# Designing a helical binder for the HPr phosphocarrier protein

The target is the phosphocarrier protein HPr from an Actinomycetota bacterium, a small protein that relays phosphate during bacterial sugar uptake. The site asks two things of a binder at once. Much of it is a greasy surface of leucine, isoleucine, valine and alanine, which rewards close nonpolar packing. Around that surface lie serine, threonine, exposed backbone and positively charged arginines, which punish a partner that offers only grease or the wrong charge.

The binder is a 66-residue minibinder built from three helices. Everything below, structures and outcomes alike, was computed by a structure prediction model; no assay has measured any of it.

Target sequence: MIRKEVTIRVAEGLHARPAAEFVRLCAESGVEVLVRKSDGKSASGSSILGVLTLGLRKGDVVVIEAPDSAEALVDALVSLIG

Starting binder sequence: SNMTRAELEREIRRLMRRFLRLKKNEGDEDFAREAERVRKRLDKMLIESGDEAFIRMAAEMIKRAQ

Structure prediction before any mutation:
């Protein structure tokens, strides 16, 4: 299990375009990715509503969790939002 | 698609209101199951529309409900 901590640096937070891109990357991979907030709330990276419901803003810290085989995907996701 | 943009917007808003009501009661297993069905349908509609305005609309509705 890969767990990478990311501080959200996209100006709008994880809404609209960045959220749509994040979700597309996860969905295209077929890999189950989990996004976890510091308060324990989480969402599937493949669910646009799940991600939006987290309400992530610039400066928020999340953990991206994925299978060990998904390091390249996780690196891409971190680059997209961090 | 046979649905106009205005019709799609109304359907997304309708399903969003339903989703948010169901989420408020998700401690009940039947409500949680229905919320998941509606979420999957909404996820598909939002992504397939290719229209970021609908994603922004959904985000605003979530914010107001929280």
């Amino acid at each position: 299990m890969i767990r990478k901590e990311v501080t959200i640096r996209v100006a709008e937070g994880l809404h609209a375009r960045p959220a749509a891109e994040f979700v597309r990357l996860c969905a295209e991979s077929g890999v189950e990715v989990l996004v976890r907030k510091s308060d324990g709330k989480s969402a599937s990276g493949s669910s646009i509503l799940g991600v939006l419901t987290l309400g992530l803003r610039k400066g928020d810290v999340v953990v991206i969790e994925a299978p060990d085989s998904a390091e390249a995907l996780v690196d891409a996701l971190v680059s997209l939002i961090g | 698609s046979n649905m106009t943009r205005a019709e799609l917007e109304r359907e997304i808003r309708r399903l969003m209101r339903r989703f948010l009501r169901l989420k408020k009661n998700e401690g009940d297993e039947d409500f949680a199951r229905e919320a998941e069905r509606v979420r999957k349908r909404l996820d598909k509609m939002l992504i397939e529309s290719g229209d970021e305005a609908f994603i922004r609309m959904a985000a605003e509705m979530i914010k107001r409900a929280q």

In the starting model, helices 1 and 2 of the binder covered the target's Leu49, helix 2 also reached Ser47 and Ile48, and helix 3 ran past Ala16, Arg17, Leu52 and Thr53. Each trial below altered the incumbent, meaning the best design so far.

## 1. Alanine 58 to tryptophan

Ala58 sits on helix 3 of the binder, where its small side chain made only marginal contact with the target's Leu49 and Leu52. The swap put the largest natural side chain there.

The tryptophan variant was scored against the incumbent, and its predicted binding was judged far worse. The starting design stayed the incumbent. The model gave no trustworthy placement for Trp58, so its contacts cannot be read. Bulk is the likely problem: a spot filled by alanine may have no room for an indole ring.

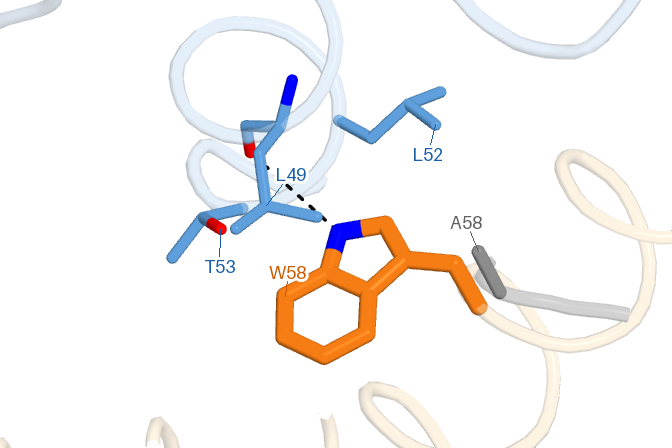
Close-up of binder alanine 58 to tryptophan, old side chain gray and new one orange, with the target's Leu49, Leu52 and Thr53 in blue. Only one of the repeated predictions is pictured each time, with dashes for its possible hydrogen bonds; the text follows the consensus of the predictions, so the two can differ.

## 2. Leucine 42 to tryptophan, with alanine 59 to valine

Leu42, on helix 2, packed against the target's Leu49. Ala59, on helix 3, packed against Leu52. Both swaps added bulk.

For binding to the target, the pair was predicted to be severely harmful, and the incumbent stood. Trp42 touched Ile48 as well as Leu49, Val59 kept Leu52, and the binder's Phe19 gained Thr53. Elsewhere, though, Leu46 lost Leu49, Glu52 lost its packing on Arg17, and Arg56 lost Ala16. The added volume may have shifted the helices, but the trial cannot say which swap was responsible.

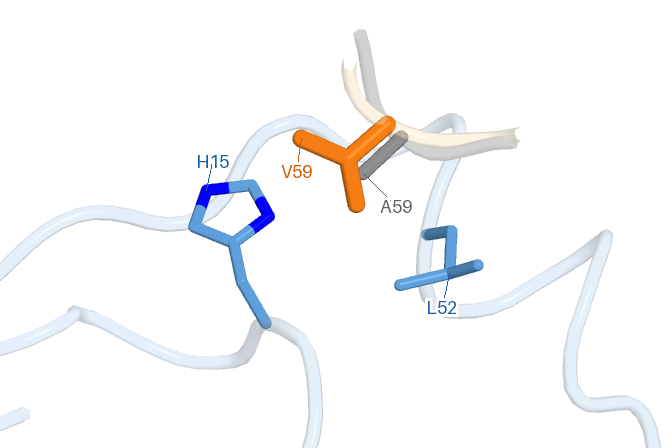
Close-up of binder alanine 59 to valine, with the target's His15 and Leu52.

## 3. Methionine 16 to valine, with aspartate 43 to serine

Met16, on helix 1, packed on the target's Leu49. Asp43, on helix 2, did more: its side chain hydrogen-bonded to Ser47 and to the backbone of Ile48 and Leu49, and it packed on Ser47.

Consequence of the double swap: greatly weakened binding, by prediction. The incumbent was unchanged. Neither new residue could be placed with confidence. Serine is shorter than aspartate and carries no charge, so losing the polar anchor is a plausible cause, though the shorter valine at 16 may have contributed.

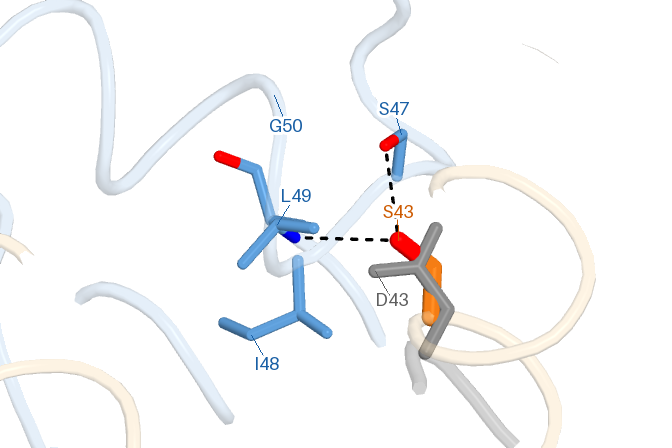
Close-up of binder aspartate 43 to serine, with the target's Ser47, Ile48, Leu49 and Gly50.

## 4. Glutamate 52 to leucine, with isoleucine 62 to valine

Both residues lie on helix 3. Glu52 packed on the target's Arg17 and formed a salt bridge with it; Ile62 packed on Leu52 and Thr53. The first swap gave up a charge, and the second trimmed a nonpolar side chain.

The double variant was scored against the incumbent, and its predicted binding was judged better. It became the new incumbent. Leu52 of the binder packed on Ala16 as well as Arg17, Val62 kept Thr53, and Phe19 gained Thr53. Nonpolar contact with Ala16 may have repaid the lost salt bridge, although the two swaps were not separated.

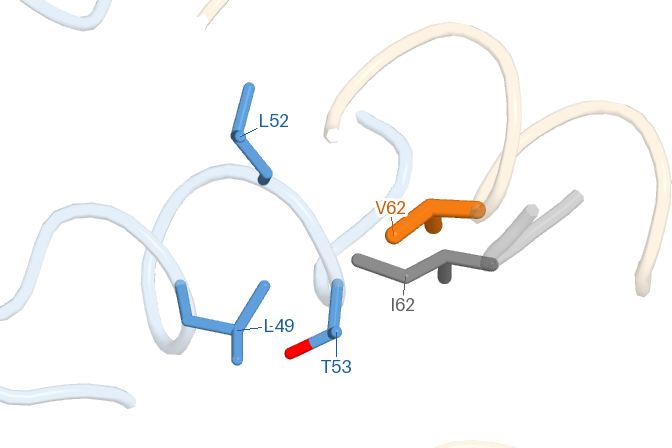
Close-up of binder isoleucine 62 to valine, with the target's Leu49, Leu52 and Thr53.

## 5. Alanine 59 to glycine

Ala59, on helix 3, still packed on the target's Leu52. This swap removed its side chain altogether.

For binding to the target, glycine was predicted to be beneficial, and the variant became the incumbent. Gly59 itself only grazed Leu52, while the binder's Ile55 picked up that leucine and Phe19 let go of Thr53. Less bulk at 59 may have let the neighboring part of the helix sit more favorably, but the contacts alone do not fully account for the gain.

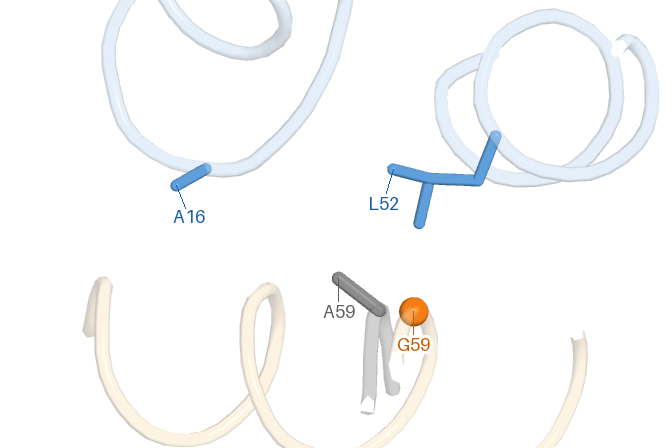
Close-up of binder alanine 59 to glycine, with the target's Ala16 and Leu52.

## 6. Isoleucine 47 to leucine, with glutamine 66 to leucine

Ile47, on helix 2, packed on the target's Ile48. Gln66, in the loop at the binder's C-terminal end, used its side chain to hydrogen-bond to the backbone of Thr53.

Consequence of the pair: preserved binding, according to the model, so the incumbent was kept. Leu47 reached Val23 in addition to Ile48, while Leu66 lost the hydrogen bond and hardly met Thr53. A nonpolar gain at one end may have offset a polar loss at the other, or neither may matter much.

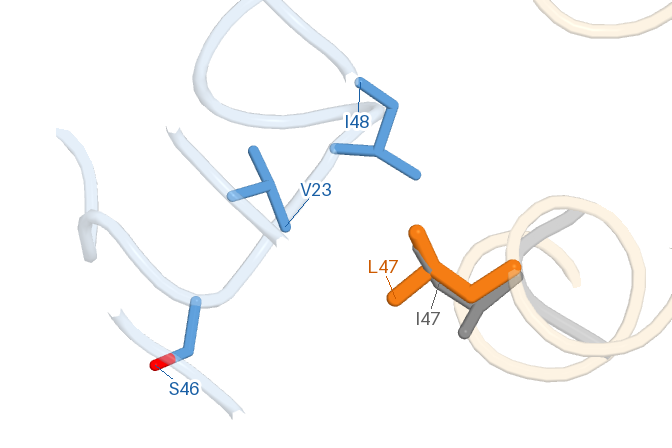
Close-up of binder isoleucine 47 to leucine, with the target's Val23, Ser46 and Ile48.

## 7. Methionine 16 to leucine, with arginine 56 to valine

Met16 packed on the target's Leu49 from helix 1. Arg56, on helix 3, made only slight contact with Ala16.

This variant was scored against the incumbent, and its predicted binding was judged equivalent; the incumbent did not change. Leu16 held on to Leu49, and Val56 packed more firmly on Ala16. Leucine and methionine are both sizable nonpolar residues, which may be why position 16 tolerated the exchange. The firmer contact at 56 brought no visible benefit.

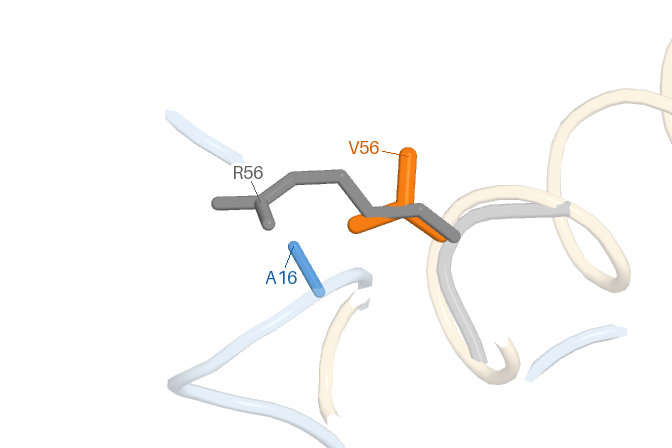
Close-up of binder arginine 56 to valine, with the target's Ala16.

## 8. Leucine 52 to phenylalanine

Leu52 of the binder, on helix 3, packed on the target's Ala16 and Arg17. This swap kept the position nonpolar but made it larger and aromatic.

For binding to the target, phenylalanine was predicted to be harmful, and the incumbent stayed. Phe52 kept Arg17 but traded Ala16 for Ala20. The ring is probably too bulky to settle beside Ala16 as leucine did.

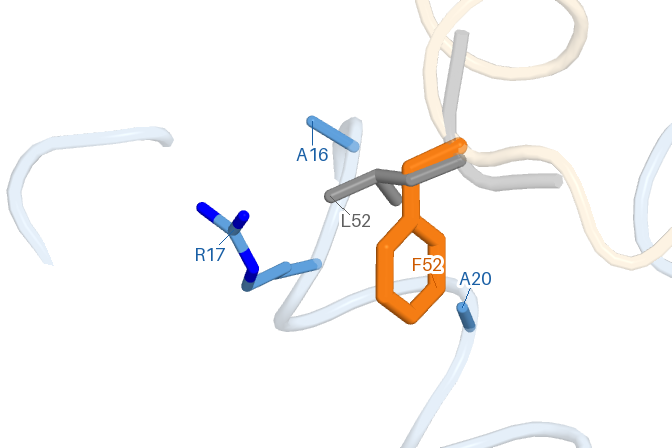
Close-up of binder leucine 52 to phenylalanine, with the target's Ala16, Arg17 and Ala20.

## 9. Leucine 42 to arginine, with leucine 46 to isoleucine

These residues sit one turn apart on helix 2. Leu42 packed on the target's Leu49, and Leu46 on Ile48.

Consequence of the double swap: greatly weakened binding, as predicted. The incumbent remained in place. The model could not settle either side chain against the target. A positive charge facing a leucine is the likelier offender, since leucine to isoleucine is a mild change, but the trial does not isolate it.

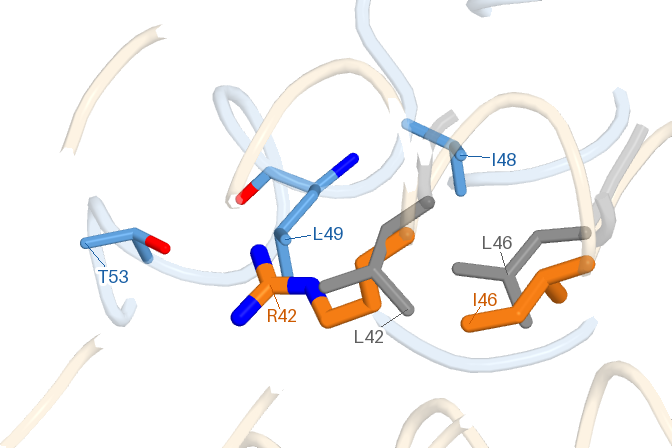
Close-up of binder leucine 46 to isoleucine and leucine 42 to arginine, the variant laid onto the earlier design's pose, with the target's Ile48, Leu49 and Thr53.

## 10. Aspartate 43 to arginine, with leucine 52 to tyrosine

Asp43 still made its hydrogen bonds to Ser47 and to the backbone of Ile48 and Leu49, and it packed on Ser47 and Ile48. Leu52 of the binder packed on Ala16 and Arg17.

The double variant was scored against the incumbent, and its predicted binding was judged far worse, leaving the incumbent as it was. No reliable contacts emerged for either new residue. Arginine reverses the charge at 43 and is much larger, so it probably could not replace aspartate's bonding; tyrosine's bulk at 52 may have added to the damage.

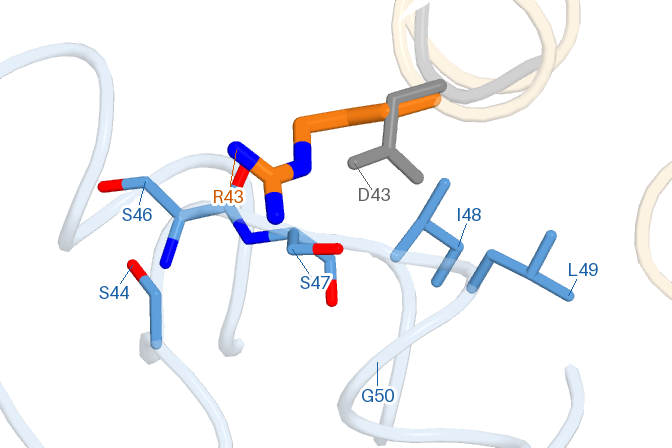
Close-up of binder aspartate 43 to arginine, the variant laid onto the earlier design's pose, with the target's Ser44, Ser46, Ser47, Ile48, Leu49 and Gly50.

## 11. Phenylalanine 19 to methionine, with valine 62 to alanine

Phe19, on helix 1, packed on the target's Leu49. Val62, on helix 3, lay at the margin of Leu49, Leu52 and Thr53.

For binding to the target, this pair was predicted to be harmful, and the incumbent held. Met19 kept Leu49, but Ala62 retained only a faint contact with Thr53. The binder's Leu46 gained Leu49 and Arg56 gained Ala16, while Lys63 came near the target's Arg57, a like charge. Lost nonpolar surface at 62 and a lost aromatic ring at 19 are both possible causes.

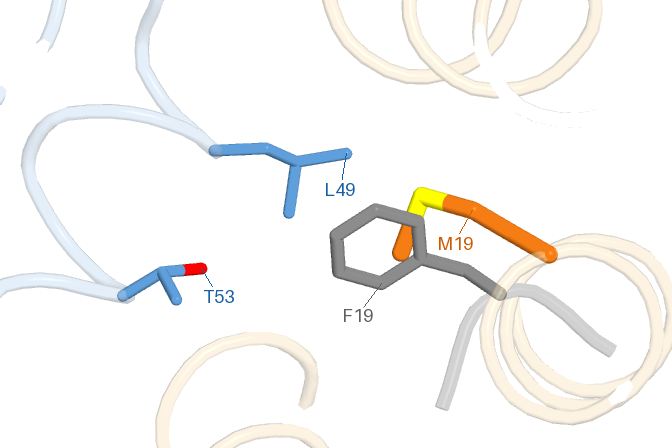
Close-up of binder phenylalanine 19 to methionine, with the target's Leu49 and Thr53.

## 12. Leucine 46 to histidine, with glycine 59 to lysine

Leu46, on helix 2, packed on the target's Ile48. Gly59, on helix 3, only brushed Leu52.

Consequence of the two swaps: greatly weakened binding in the prediction, with no change of incumbent. Neither His46 nor Lys59 was placed confidently. Both swaps set polar side chains against nonpolar target residues, a poor match in principle, but their separate shares are unknown.

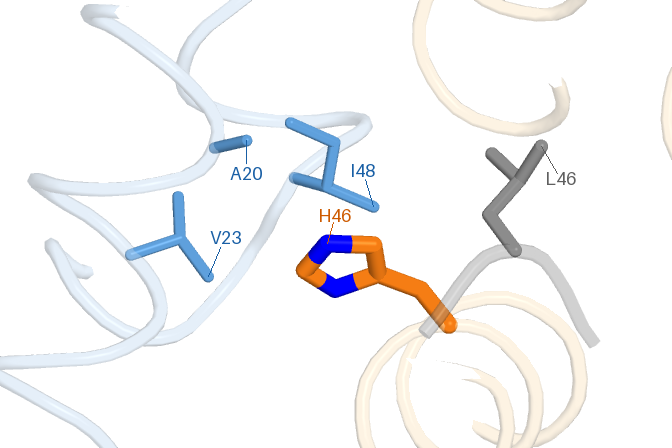
Close-up of binder leucine 46 to histidine, with the target's Ala20, Val23 and Ile48.

## 13. Isoleucine 47 to serine, with isoleucine 55 to valine

Ile47, on helix 2, packed on the target's Ile48. Ile55, on helix 3, packed on Ala16, Ile48 and Leu52.

The variant was scored against the incumbent, and its predicted binding was judged equivalent, so the incumbent carried on. Ser47 of the binder held no steady contact, Val55 kept only Ile48, and Asp43 lost its packing on Ile48. Contacts thinned without a predicted cost, which the model's contacts do not explain.

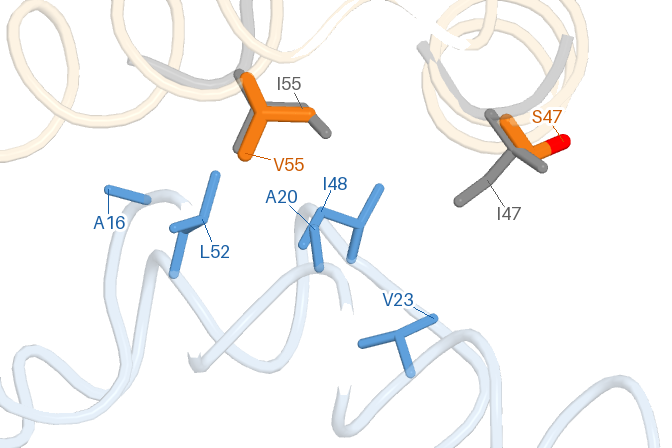
Close-up of binder isoleucine 55 to valine and isoleucine 47 to serine, with the target's Ala16, Ala20, Val23, Ile48 and Leu52.

## 14. Phenylalanine 19 to tryptophan, with isoleucine 47 to methionine

Phe19 packed on the target's Leu49 from helix 1, and Ile47 on Ile48 from helix 2. Both swaps enlarged a nonpolar residue.

For binding to the target, the pair was predicted to be beneficial, and the variant became the incumbent. Trp19 kept Leu49, Met47 spread over Ala20, Val23, Arg24 and Ile48, and Leu46 gained Leu49. Methionine's longer side chain probably explains the wider reach at 47, but credit for the gain cannot be divided between the swaps.

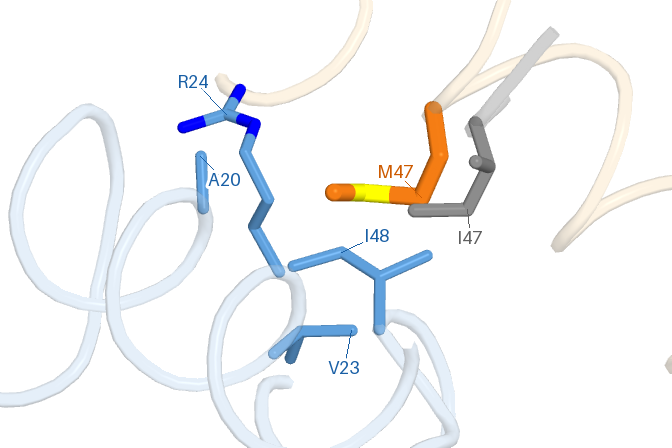
Close-up of binder isoleucine 47 to methionine, with the target's Ala20, Val23, Arg24 and Ile48.

## 15. Aspartate 43 to tyrosine, with methionine 47 to isoleucine

Asp43 kept its hydrogen bonds to Ser47 and the backbone of Ile48 and Leu49, along with packing on Ser47 and Ile48. Met47 covered Ala20, Val23, Arg24 and Ile48.

Consequence of the pair: greatly weakened binding, the model predicted. The incumbent was retained. Tyr43 packed instead on Val23 and Ala27. Ile47 kept Ala20, Val23 and Ile48, and its backbone hydrogen-bonded to Arg24. Arg39 lost its hydrogen bond to Ser47, and Leu46 lost both Ile48 and Leu49. Replacing a small charged residue with a large aromatic one probably displaced this part of helix 2.

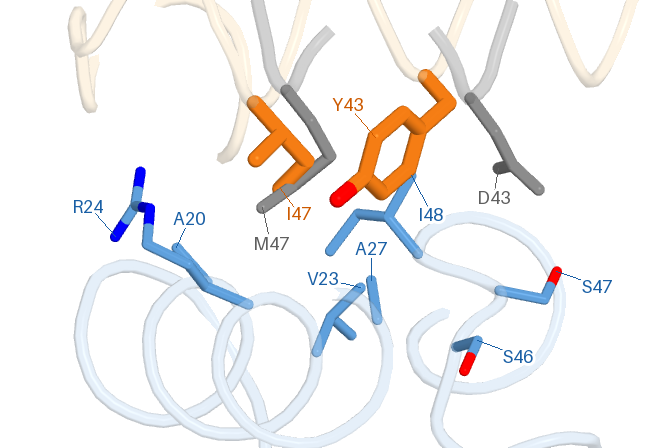
Close-up of binder methionine 47 to isoleucine and aspartate 43 to tyrosine, with the target's Ala20, Val23, Arg24, Ala27, Ser46, Ser47 and Ile48.

## 16. Aspartate 43 to threonine

Here Asp43, with the same hydrogen bonds and packing, was changed alone. Threonine is similar in size but uncharged.

The threonine variant was scored against the incumbent, and its predicted binding was judged worse; the incumbent stayed. Thr43 packed on Ile48 but made none of aspartate's hydrogen bonds. With no second swap to share the blame, the loss of that polar, charged group is the likely reason.

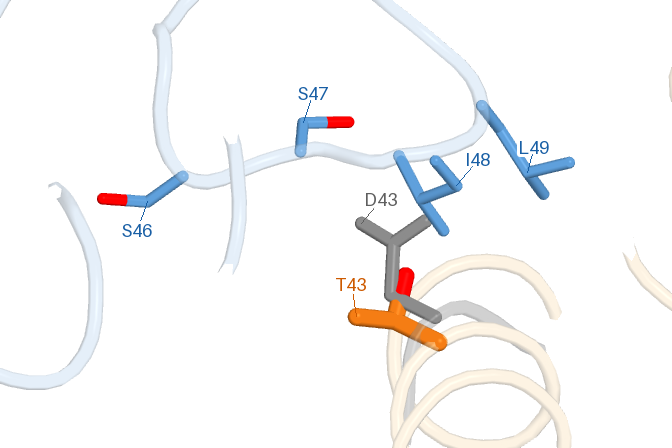
Close-up of binder aspartate 43 to threonine, with the target's Ser46, Ser47, Ile48 and Leu49.

## 17. Arginine 39 to leucine, with isoleucine 55 to proline

Arg39, on helix 2, hydrogen-bonded to the target's Ser47 and packed on Leu49. Ile55, on helix 3, packed on Ala16 and Ile48.

For binding to the target, the pair was predicted to be severely harmful, and the incumbent was not replaced. Leu39 still packed on Leu49 but lost the bond to Ser47, and Pro55 only skimmed Ile48 and Leu52. Proline fits poorly inside a helix, so it may have done much of the harm, though the lost polar contact could also count.

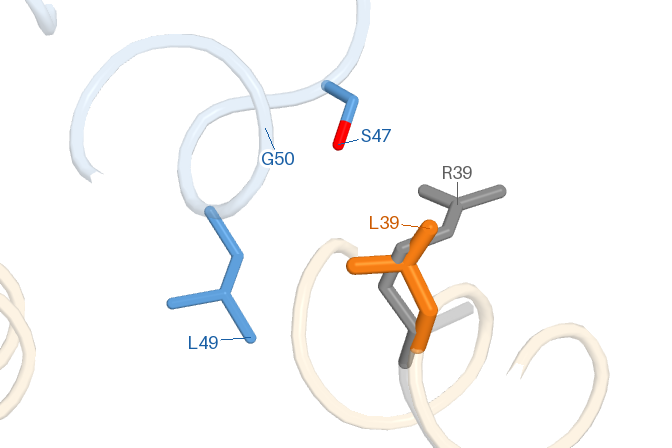
Close-up of binder arginine 39 to leucine, with the target's Ser47, Leu49 and Gly50.

## The best design

The overall best was the variant from trial 14, predicted to bind far better than the starting design. It carries leucine 52, glycine 59, valine 62, tryptophan 19 and methionine 47.

Final binder sequence: SNMTRAELEREIRRLMRRWLRLKKNEGDEDFAREAERVRKRLDKMLMESGDLAFIRMAGEMVKRAQ

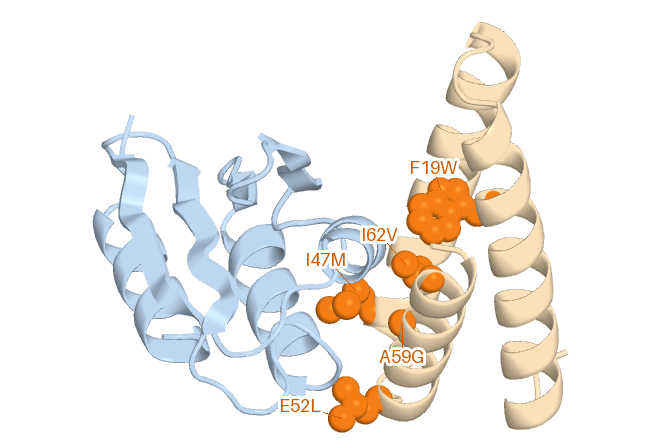
The whole final complex, target pale blue and binder pale orange, with the side chains that differ from the start shown as orange spheres.

## What this target wants from a binder

The predictions favor a nonpolar core around the target's Ile48 and Leu49, with a polar anchor beside it. The clearest lesson is aspartate at 43: every replacement tried was predicted to weaken binding, including threonine on its own. Arg39 probably supports it through Ser47, though its only test was shared with a proline.

Leu42 and Leu46 are best left as leucines. Tryptophan or arginine at 42, and isoleucine or histidine at 46, all appeared in much weaker variants, but always with a partner swap. At 16, leucine seemed as good as methionine. At 19, the predictions lean toward a large aromatic, again without isolated proof. Position 47 is forgiving: leucine and serine came through in neutral pairs, while methionine gave the broadest contact and was part of a gain.

On helix 3, position 52 favors leucine, and phenylalanine alone was predicted to be worse. Position 59 favors glycine over alanine, and position 58 should stay small. Valine suits 62, while alanine there accompanied a loss. Position 55 tolerated valine, but proline is best avoided. Arg56 and Gln66 look replaceable, judging from neutral pairs.

Above all, the predictions warn against extra bulk where helix 3 runs close to the target, and against giving up the aspartate that meets Ser47 and the neighboring backbone.